The binder covered a patch of dTDP-4-dehydrorhamnose 3,5-epimerase, from Hyphomicrobiales, made of exposed strands and neighbouring loops, where hydrophobic side chains lie among charged ones. All structures and changes in binding described here were computed, not measured.

Target sequence: MSLDIVQLADGGADGPALVRRAPFRDGRGQFSRLFAREELAAEGLGFEIVHVNHSATIGKGTIRGFHYQKPPHGEIKLVSCIRGAVLDVAVDIRPGSPRRFRALSAELSAGNATAMLIPDGFAHGFQALTEEVELIYLHSAAYVADAADGYRFDDPAIGFDWPLQPANLSERDRNWPLTGERAR

Starting binder, 70 residues: EIVLDFDPDNLWAAFREALERLGITADVIIYSSRNGRRTFYILDRDGNNYEAHVTGRDKRARFEIRRRRR

Backbone model:
């Protein structure tokens, strides 16, 4: 059982990557290795897992994000969808990046066995493409509440066109300051 | 090129219908958008790569889909 790693178009060599899995499937169901450290490390994408989180989201069109943690609490995430489908989004927020505020996204689903690896320096968000969604997050750093920060889903500097009507945004996610309000 | 009825609240359904009409069974779908420009990158089950550019927002979506060699 091995991983197939695909770099996202226009993201550059240091940007987000897709990690495709090859689950064993039969009439009883499936078995899938979600993380293989040495296979990721062979592509320069290895990390140590500090936290594993499971989320369940209800409501097609639901948006969460765009989230990151401020230095020195930056993190790598590996985001997997184990039920339903999402459009998973990574936004380059690195100061000085020639691709700053560009968003790249991919469909992650239980069916396509694909995960997104999101490097430090990128904010993460998603939109539910199905009524029920379950995600598994592997994190290279612990959650630190005082470092949790974000960009608004509709920030004009990012200019991301969500493929479904935006829905079910938390109060915090609706109220991140726009980039212009941050004096940036 | 495929032209479809477009629900502005559901681009994903229009895109999936475009793939179906072309007989493309997508394994990987990458989506990029910026300032109204919307692009899909598709890897199908057979390893073929496609790039789709989307225009139109008012009830009509135009998908220009090109196969790419990889």
């Amino acid at each position: 059982m091995s991983l197939d790693i695909v770099q996202l178009a226009d993201g550059g060599a240091d940007g987000p990557a897709l990690v495709r899995r090859a689950p064993f499937r039969d009439g009883r169901g499936q078995f899938s290795r979600l993380f293989a450290r040495e296979e990721l490390a062979a592509e320069g994408l290895g990390f140590e897992i500090v936290h594993v989180n499971h989320s369940a989201t209800i409501g097609k069109g639901t948006i969460r994000g765009f989230h990151y943690q401020k230095p020195p609490h930056g993190e790598i995430k590996l985001v997997s969808c184990i039920r339903g489908a999402v459009l998973d989004v990574a936004v380059d927020i690195r100061p000085g990046s020639p691709r700053r505020f560009r968003a790249l996204s991919a469909e992650l689903s239980a069916g396509n066995a694909t995960a997104m690896l999101i490097p430090d320096g990128f904010a993460h968000g998603f939109q539910a493409l199905t009524e029920e969604v379950e995600l598994i997050y592997l994190h290279s750093a612990a959650y630190v509440a005082d470092a949790a920060d974000g960009y608004r889903f509709d920030d004009p500097a990012i200019g991301f066109d969500w493929p479904l009507q935006p829905a079910n945004l938390s109060e915090r996610d609706r109220n991140w300051p726009l980039t212009g309000e941050r004096a940036r | 090129e495929i032209v479809l009825d477009f629900d502005p609240d559901n681009l994903w359904a229009a895109f999936r219908e475009a793939l179906e009409r072309l007989g493309i069974t997508a394994d990987v779908i990458i989506y990029s958008s910026r300032n109204g420009r919307r692009t899909f990158y598709i890897l199908d089950r057979d390893g073929n790569n496609y790039e789709a550019h989307v225009t139109g927002r008012d009830k009509r979506a135009r998908f220009e889909i090109r196969r790419r060699r990889r």

The binder's second strand paired with the target's backbone at S105 and E107, while its first helix sat against the target's L87 and P163. Each mutant was built on the best design so far, called the reference, and compared with it.

## D9S + Y31F

D9S + Y31F was predicted to impair binding. In a binder loop, serine kept D9's backbone hydrogen bond to the target's Q165 but lost the packing against it. On the second strand, F31 still lay against the target's L87 and F160, but without tyrosine's hydroxyl it could not bond to the backbone of D161. Either loss may have mattered.

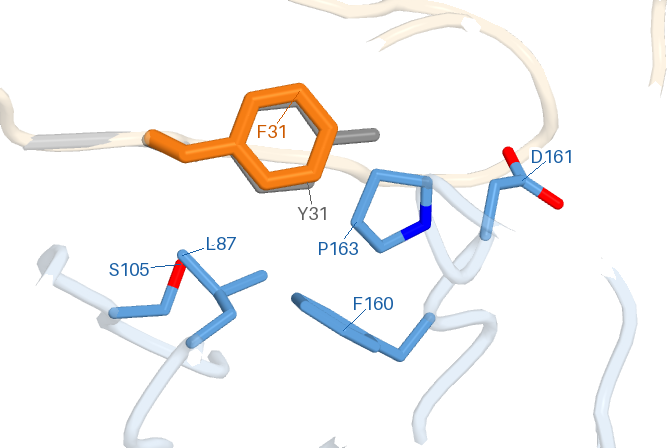
Y31F near the target's L87, F160 and D161, with the old side chain in gray, the new one in orange and target residues in blue. These views use one predicted model apiece and draw its polar contacts as dashes; some don't hold up in repeat predictions, and the text doesn't count them.

## N10T + Y31F

With N10T + Y31F present, the binder's predicted hold loosened sharply. Its loop residue N10 had rested on the target's L164, and branched threonine might have strained that loop while position 31 again lost its hydroxyl. No reliable pose emerged, so the new contacts were unknown.

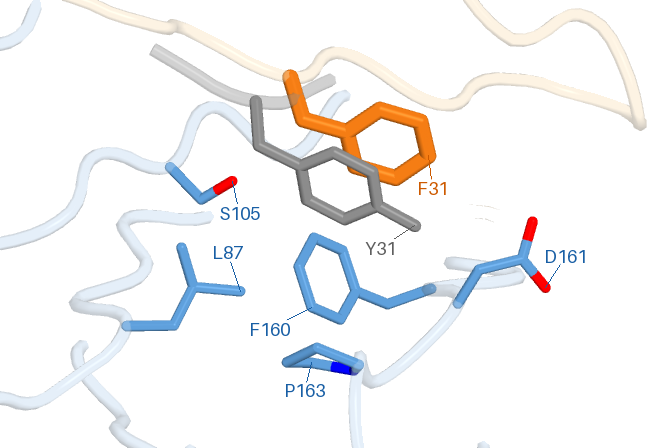
Y31F beside the target's L87, S105, F160 and D161.

## W12Y + I29L

The W12Y + I29L mutant showed a large drop in predicted affinity. The binder's W12 had reached from the first helix across the target's L87, E107, L129 and P163, while I29 paired with E107. Tyrosine covers less surface, and leucine favors strands less than isoleucine does, but the complex was too uncertain to test either explanation.

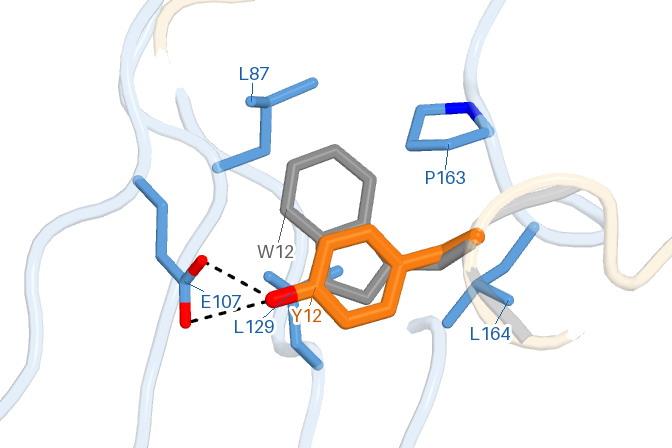
W12Y among the target's L87, E107, L129 and P163.

## D9L + I29R

D9L + I29R severely impaired modelled binding. The swaps put a hydrophobic residue in the loop by the target's Q165 and a long, charged one opposite its E107. Arginine might seem a natural partner for glutamate, but the binder could not be placed with confidence, leaving no evidence of a salt bridge.

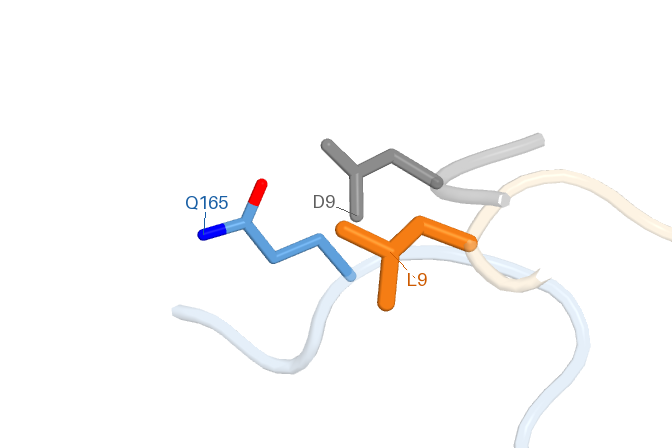
D9L next to the target's Q165.

## D27S + L43F

Given D27S + L43F, the predicted grip held about steady. Serine gave up the salt bridge from the binder's second strand to the target's R20. On the third strand, L43 had only grazed R20, and F43 found no lasting contact. The bridge seemed dispensable here, although a new backbone bond from the binder's W12 to the target's P163 may have compensated.

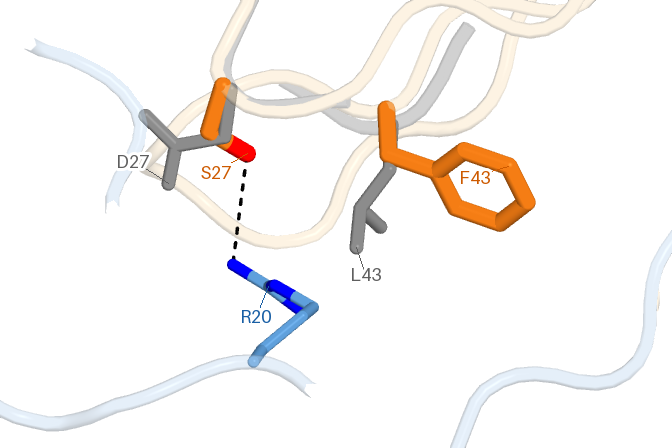
D27S and L43F near the target's R20.

## N10R + I30L

N10R + I30L was an affinity-reducing change in the prediction. R10 merely brushed the target's P163, where N10 had packed on L164. On the second strand, L30 kept the target's L8 but traded L18 for A106. The binder's R16 also lost its salt bridge to the target's E107, and W12 left L87 for contacts with P163 and L164, suggesting a less favorable seating of the helix.

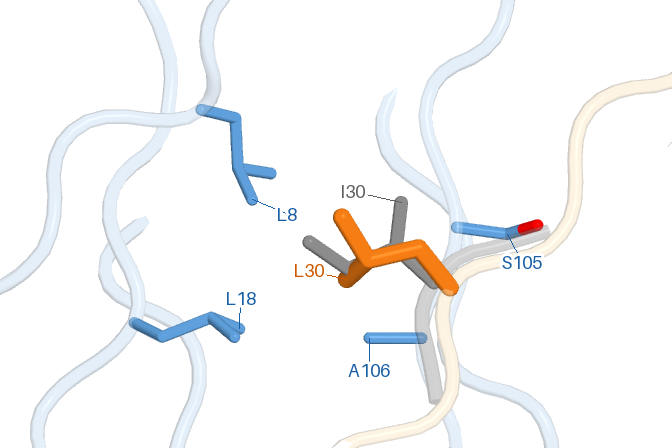
I30L among the target's L8, L18 and A106.

## Y31W + R38K

Y31W + R38K was expected to impair binding badly. Tryptophan may have been too bulky for tyrosine's place against the target's L87 and F160, and lysine lacks the flat guanidinium group of R38, which had rested on the target's D161. Without a trustworthy pose, both ideas remained guesses.

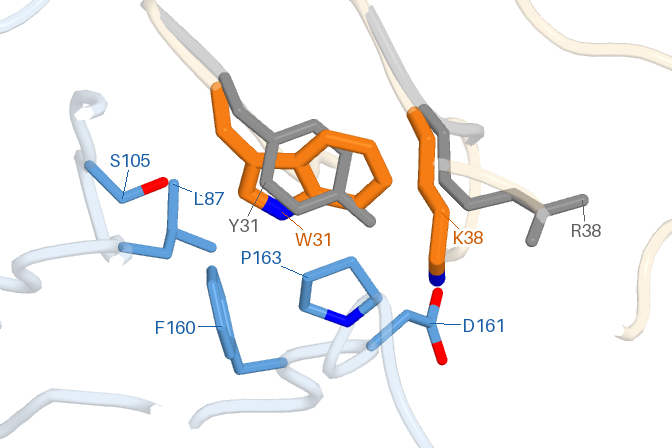
Y31W and R38K, laid onto the earlier design's pose, near the target's L87, F160 and D161.

## N10F + L11W

With N10F + L11W, the modelled hold loosened. F10 made no steady contact to replace N10's with the target's L164. At the start of the helix, W11 packed on the target's W162 and P163 and bonded to W162's backbone, but L11's backbone bond to P163 disappeared. So did the binder's D9 bond to the target's Q165, hinting that the larger rings disturbed this corner.

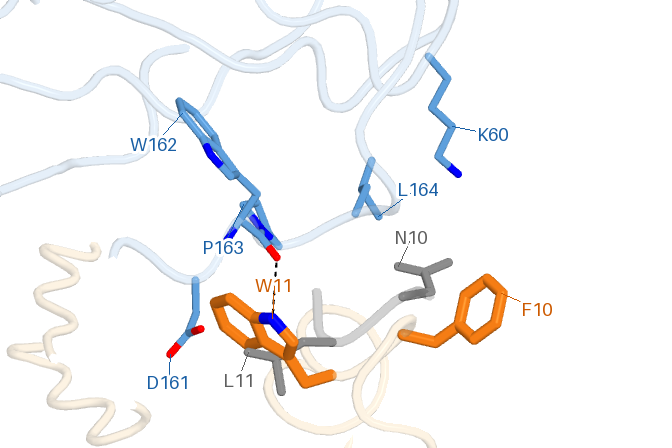
N10F and L11W near the target's W162, P163 and L164.

## V28T + I29A

For the complex, V28T + I29A meant a large loss of predicted affinity and no dependable pose. The binder's V28 had packed on the target's R20, and I29 on E107. Making one polar and trimming the other plausibly weakened both the packing and the strand that paired with the target.

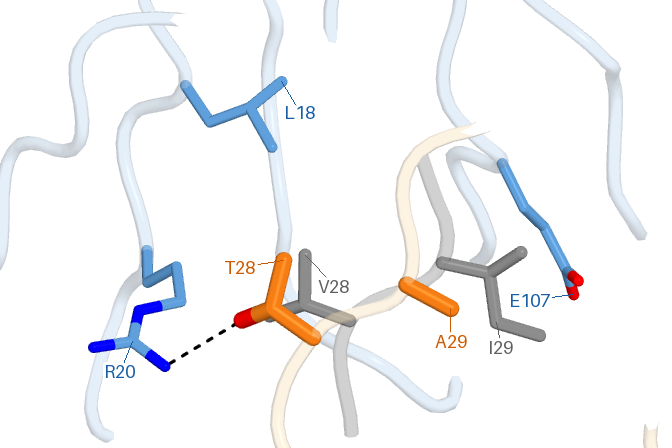
V28T and I29A near the target's L18, R20 and E107.

## W12H + Y31F

W12H + Y31F greatly impaired computed binding. The binder's W12 and Y31 had both touched the target's L87, so shrinking one ring and removing the other's hydroxyl may have unsettled a shared cluster. The pose was too doubtful to tell.

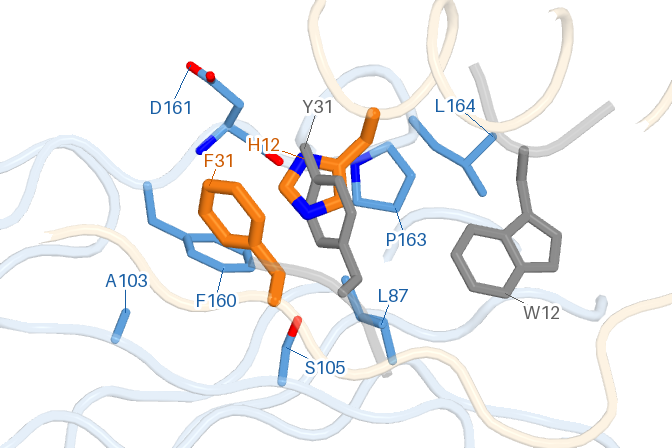
W12H and Y31F around the target's L87, F160, D161 and P163.

## I30A + L43E

With I30A + L43E in place, the predicted hold became far looser. Alanine is probably too short to cover the target's L8 and L18 as I30 had, and glutamate put a charge on the binder's third strand near the target's R20. No convincing complex formed to separate their effects.

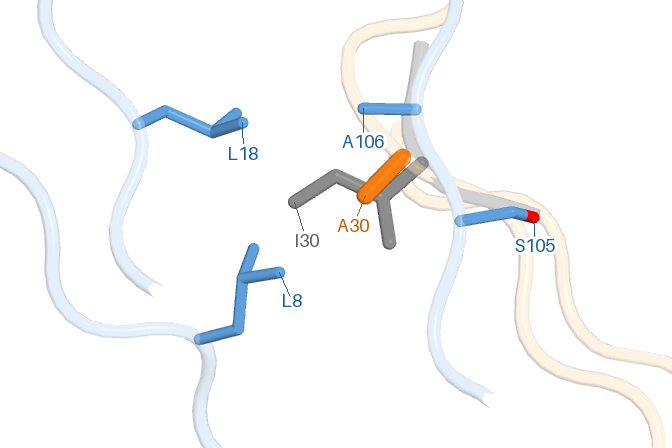
I30A facing the target's L8 and L18.

## W12H + R16K

The W12H + R16K mutant was strongly affinity-reducing in the model, with no reliable placement. Both helix positions had contacted the target's E107, W12 by packing and R16 through a salt bridge. Lysine keeps the charge but changes the reach and bonding geometry, which might have compounded the loss of the large ring.

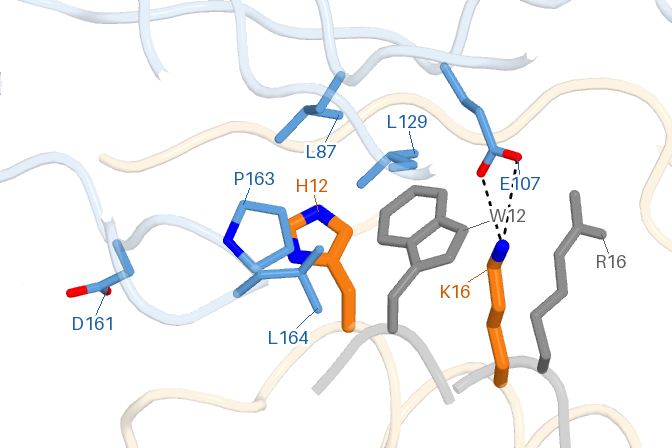
W12H and R16K near the target's L87, E107 and P163.

## Y31F + R34F

Y31F + R34F was predicted to improve binding. The binder's R34, on the second strand, had sat close to the target's like-charged R102, whereas F34 packed on both R99 and R102. Arginine can lie flat against an aromatic ring, so repulsion plausibly gave way to attraction.

F31 kept its bonds to the target's S105 and packed on F160 and D161, leaving L87. The binder's L11 and W12 gained contacts with D161 too, while D9 and N10 let go of the target's Q165 and L164. Earlier Y31F mutants had all fared worse, which pointed toward R34F, though it was never tested alone. Both swaps entered the reference.

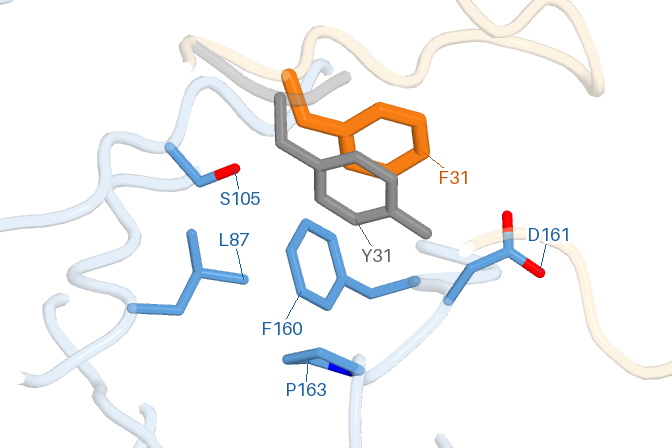
Y31F beside the target's S105, F160 and D161.

## L11V + S33N

With L11V + S33N, the expected hold loosened. V11 packed on the target's D161 as leucine had. On the second strand, N33 kept serine's backbone pairing with the target's A103 and added packing and a hydrogen bond to F160. These contacts did not explain the decline.

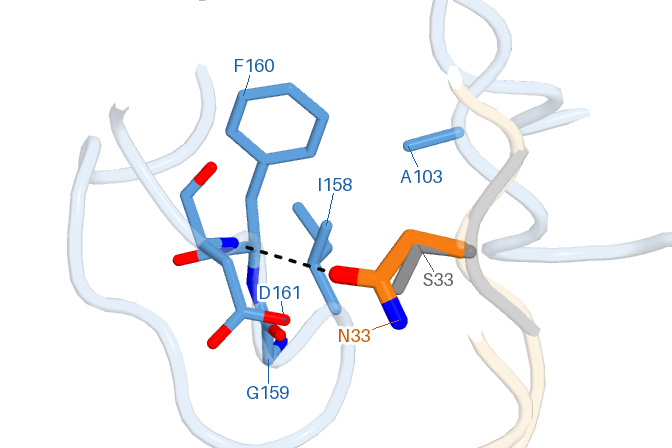
S33N near the target's A103 and F160.

## P8T + G56L

P8T + G56L was a strongly affinity-enhancing change in the prediction. Neither binder position, 8 in a loop or 56 in the fourth strand, touched the target steadily before or after. Elsewhere, the binder's R38 regained packing on the target's D161, and D27 lost a backbone bond to N112.

So small a shift hardly explained the gain. Replacing flexible glycine in a strand and rigid proline in a loop may have helped the binder settle into a suitable shape. This mutant became the reference.

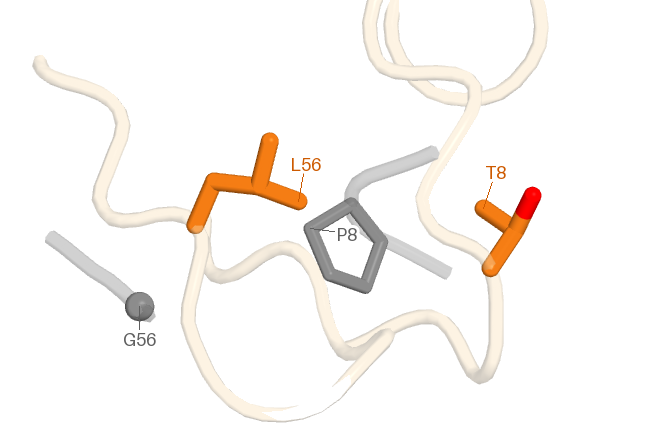
P8T and G56L, with the old binder laid onto the new pose and no target residue close enough to draw.

## L11V + A13K

L11V + A13K barely moved predicted binding, and the reference stayed. V11 again kept the packing on the target's D161, while helix position 13 had no steady contact as alanine or lysine. Valine's being tolerated here suggested that S33N had caused the earlier decline, although the reference had since changed.

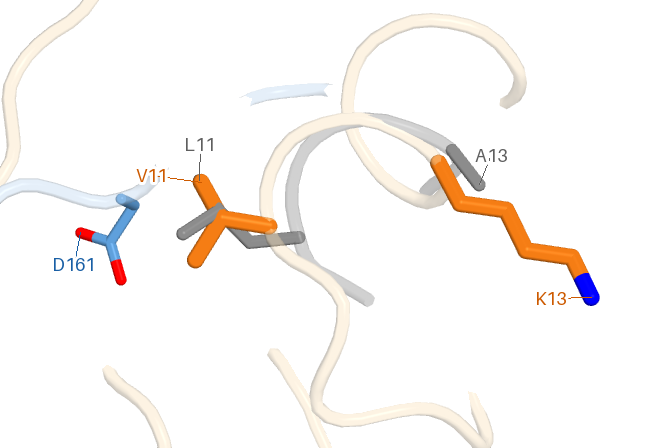
L11V and A13K, with the target's D161.

## W12H + E17M

With W12H + E17M, the computed hold stayed about the same, and neither swap was kept. H12 lost the target's L87 but retained P163 and the hydrogen bond to D161's backbone, which histidine can donate much as tryptophan does. Helix position 17 remained without steady contact. Earlier W12H mutants had fared far worse, so tolerance apparently depended on the accompanying swaps or the changed reference.

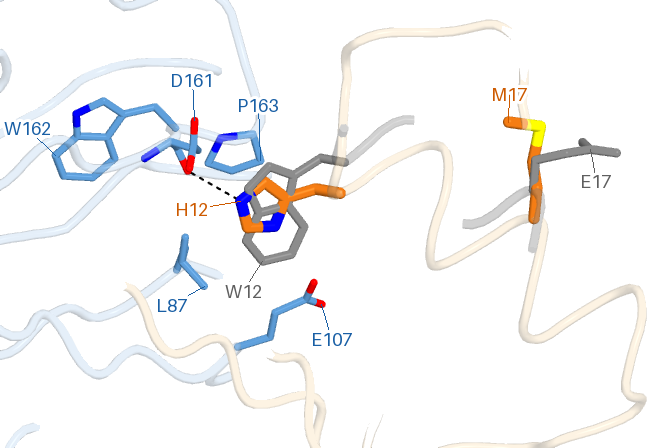
W12H and E17M, with the target's L87, D161 and P163.

## What the target wants

The best design carried P8T + Y31F + R34F + G56L. It was predicted to bind far better than the start, through a confidently modelled interface.

Final binder: EIVLDFDTDNLWAAFREALERLGITADVIIFSSFNGRRTFYILDRDGNNYEAHVTLRDKRARFEIRRRRR

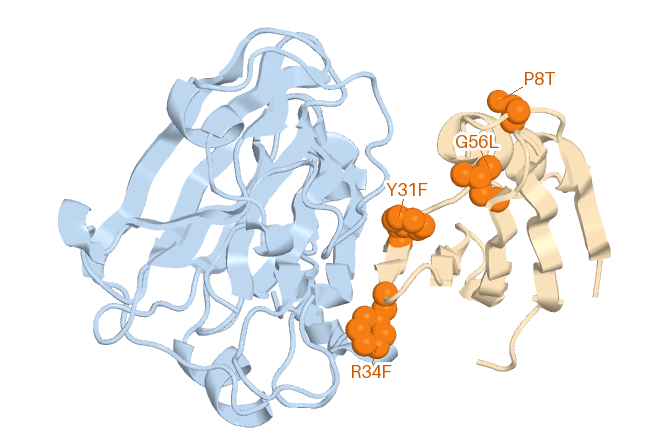
The final complex, with the target in pale blue, the binder in pale orange and side chains that differ from the start as orange spheres.

The predictions favored a binder strand whose positions 29, 31 and 33 paired with the target's E107, S105 and A103. Along it, they favored branched hydrophobic residues at 28 to 30, with I30 covering the target's L8 and L18, a small serine at 33, and phenylalanine at 31 together with another at 34 against the target's R99 and R102.

On the helix, the favored pattern was leucine or valine at 11, a hydrogen-bonding ring at 12 by the target's D161 and P163, and R16 bridging to E107. The binder's R38 also bridged to the target's D161, and S32 and Y41 bonded to its D10. Threonine at 8 with leucine at 56 was favored despite making no steady contact.

Since swaps came in pairs, the cautions were tentative. The predictions argued against a positive charge facing the target's R102, replacing the binder's I29 or I30, and crowding positions 11 or 31 with tryptophan.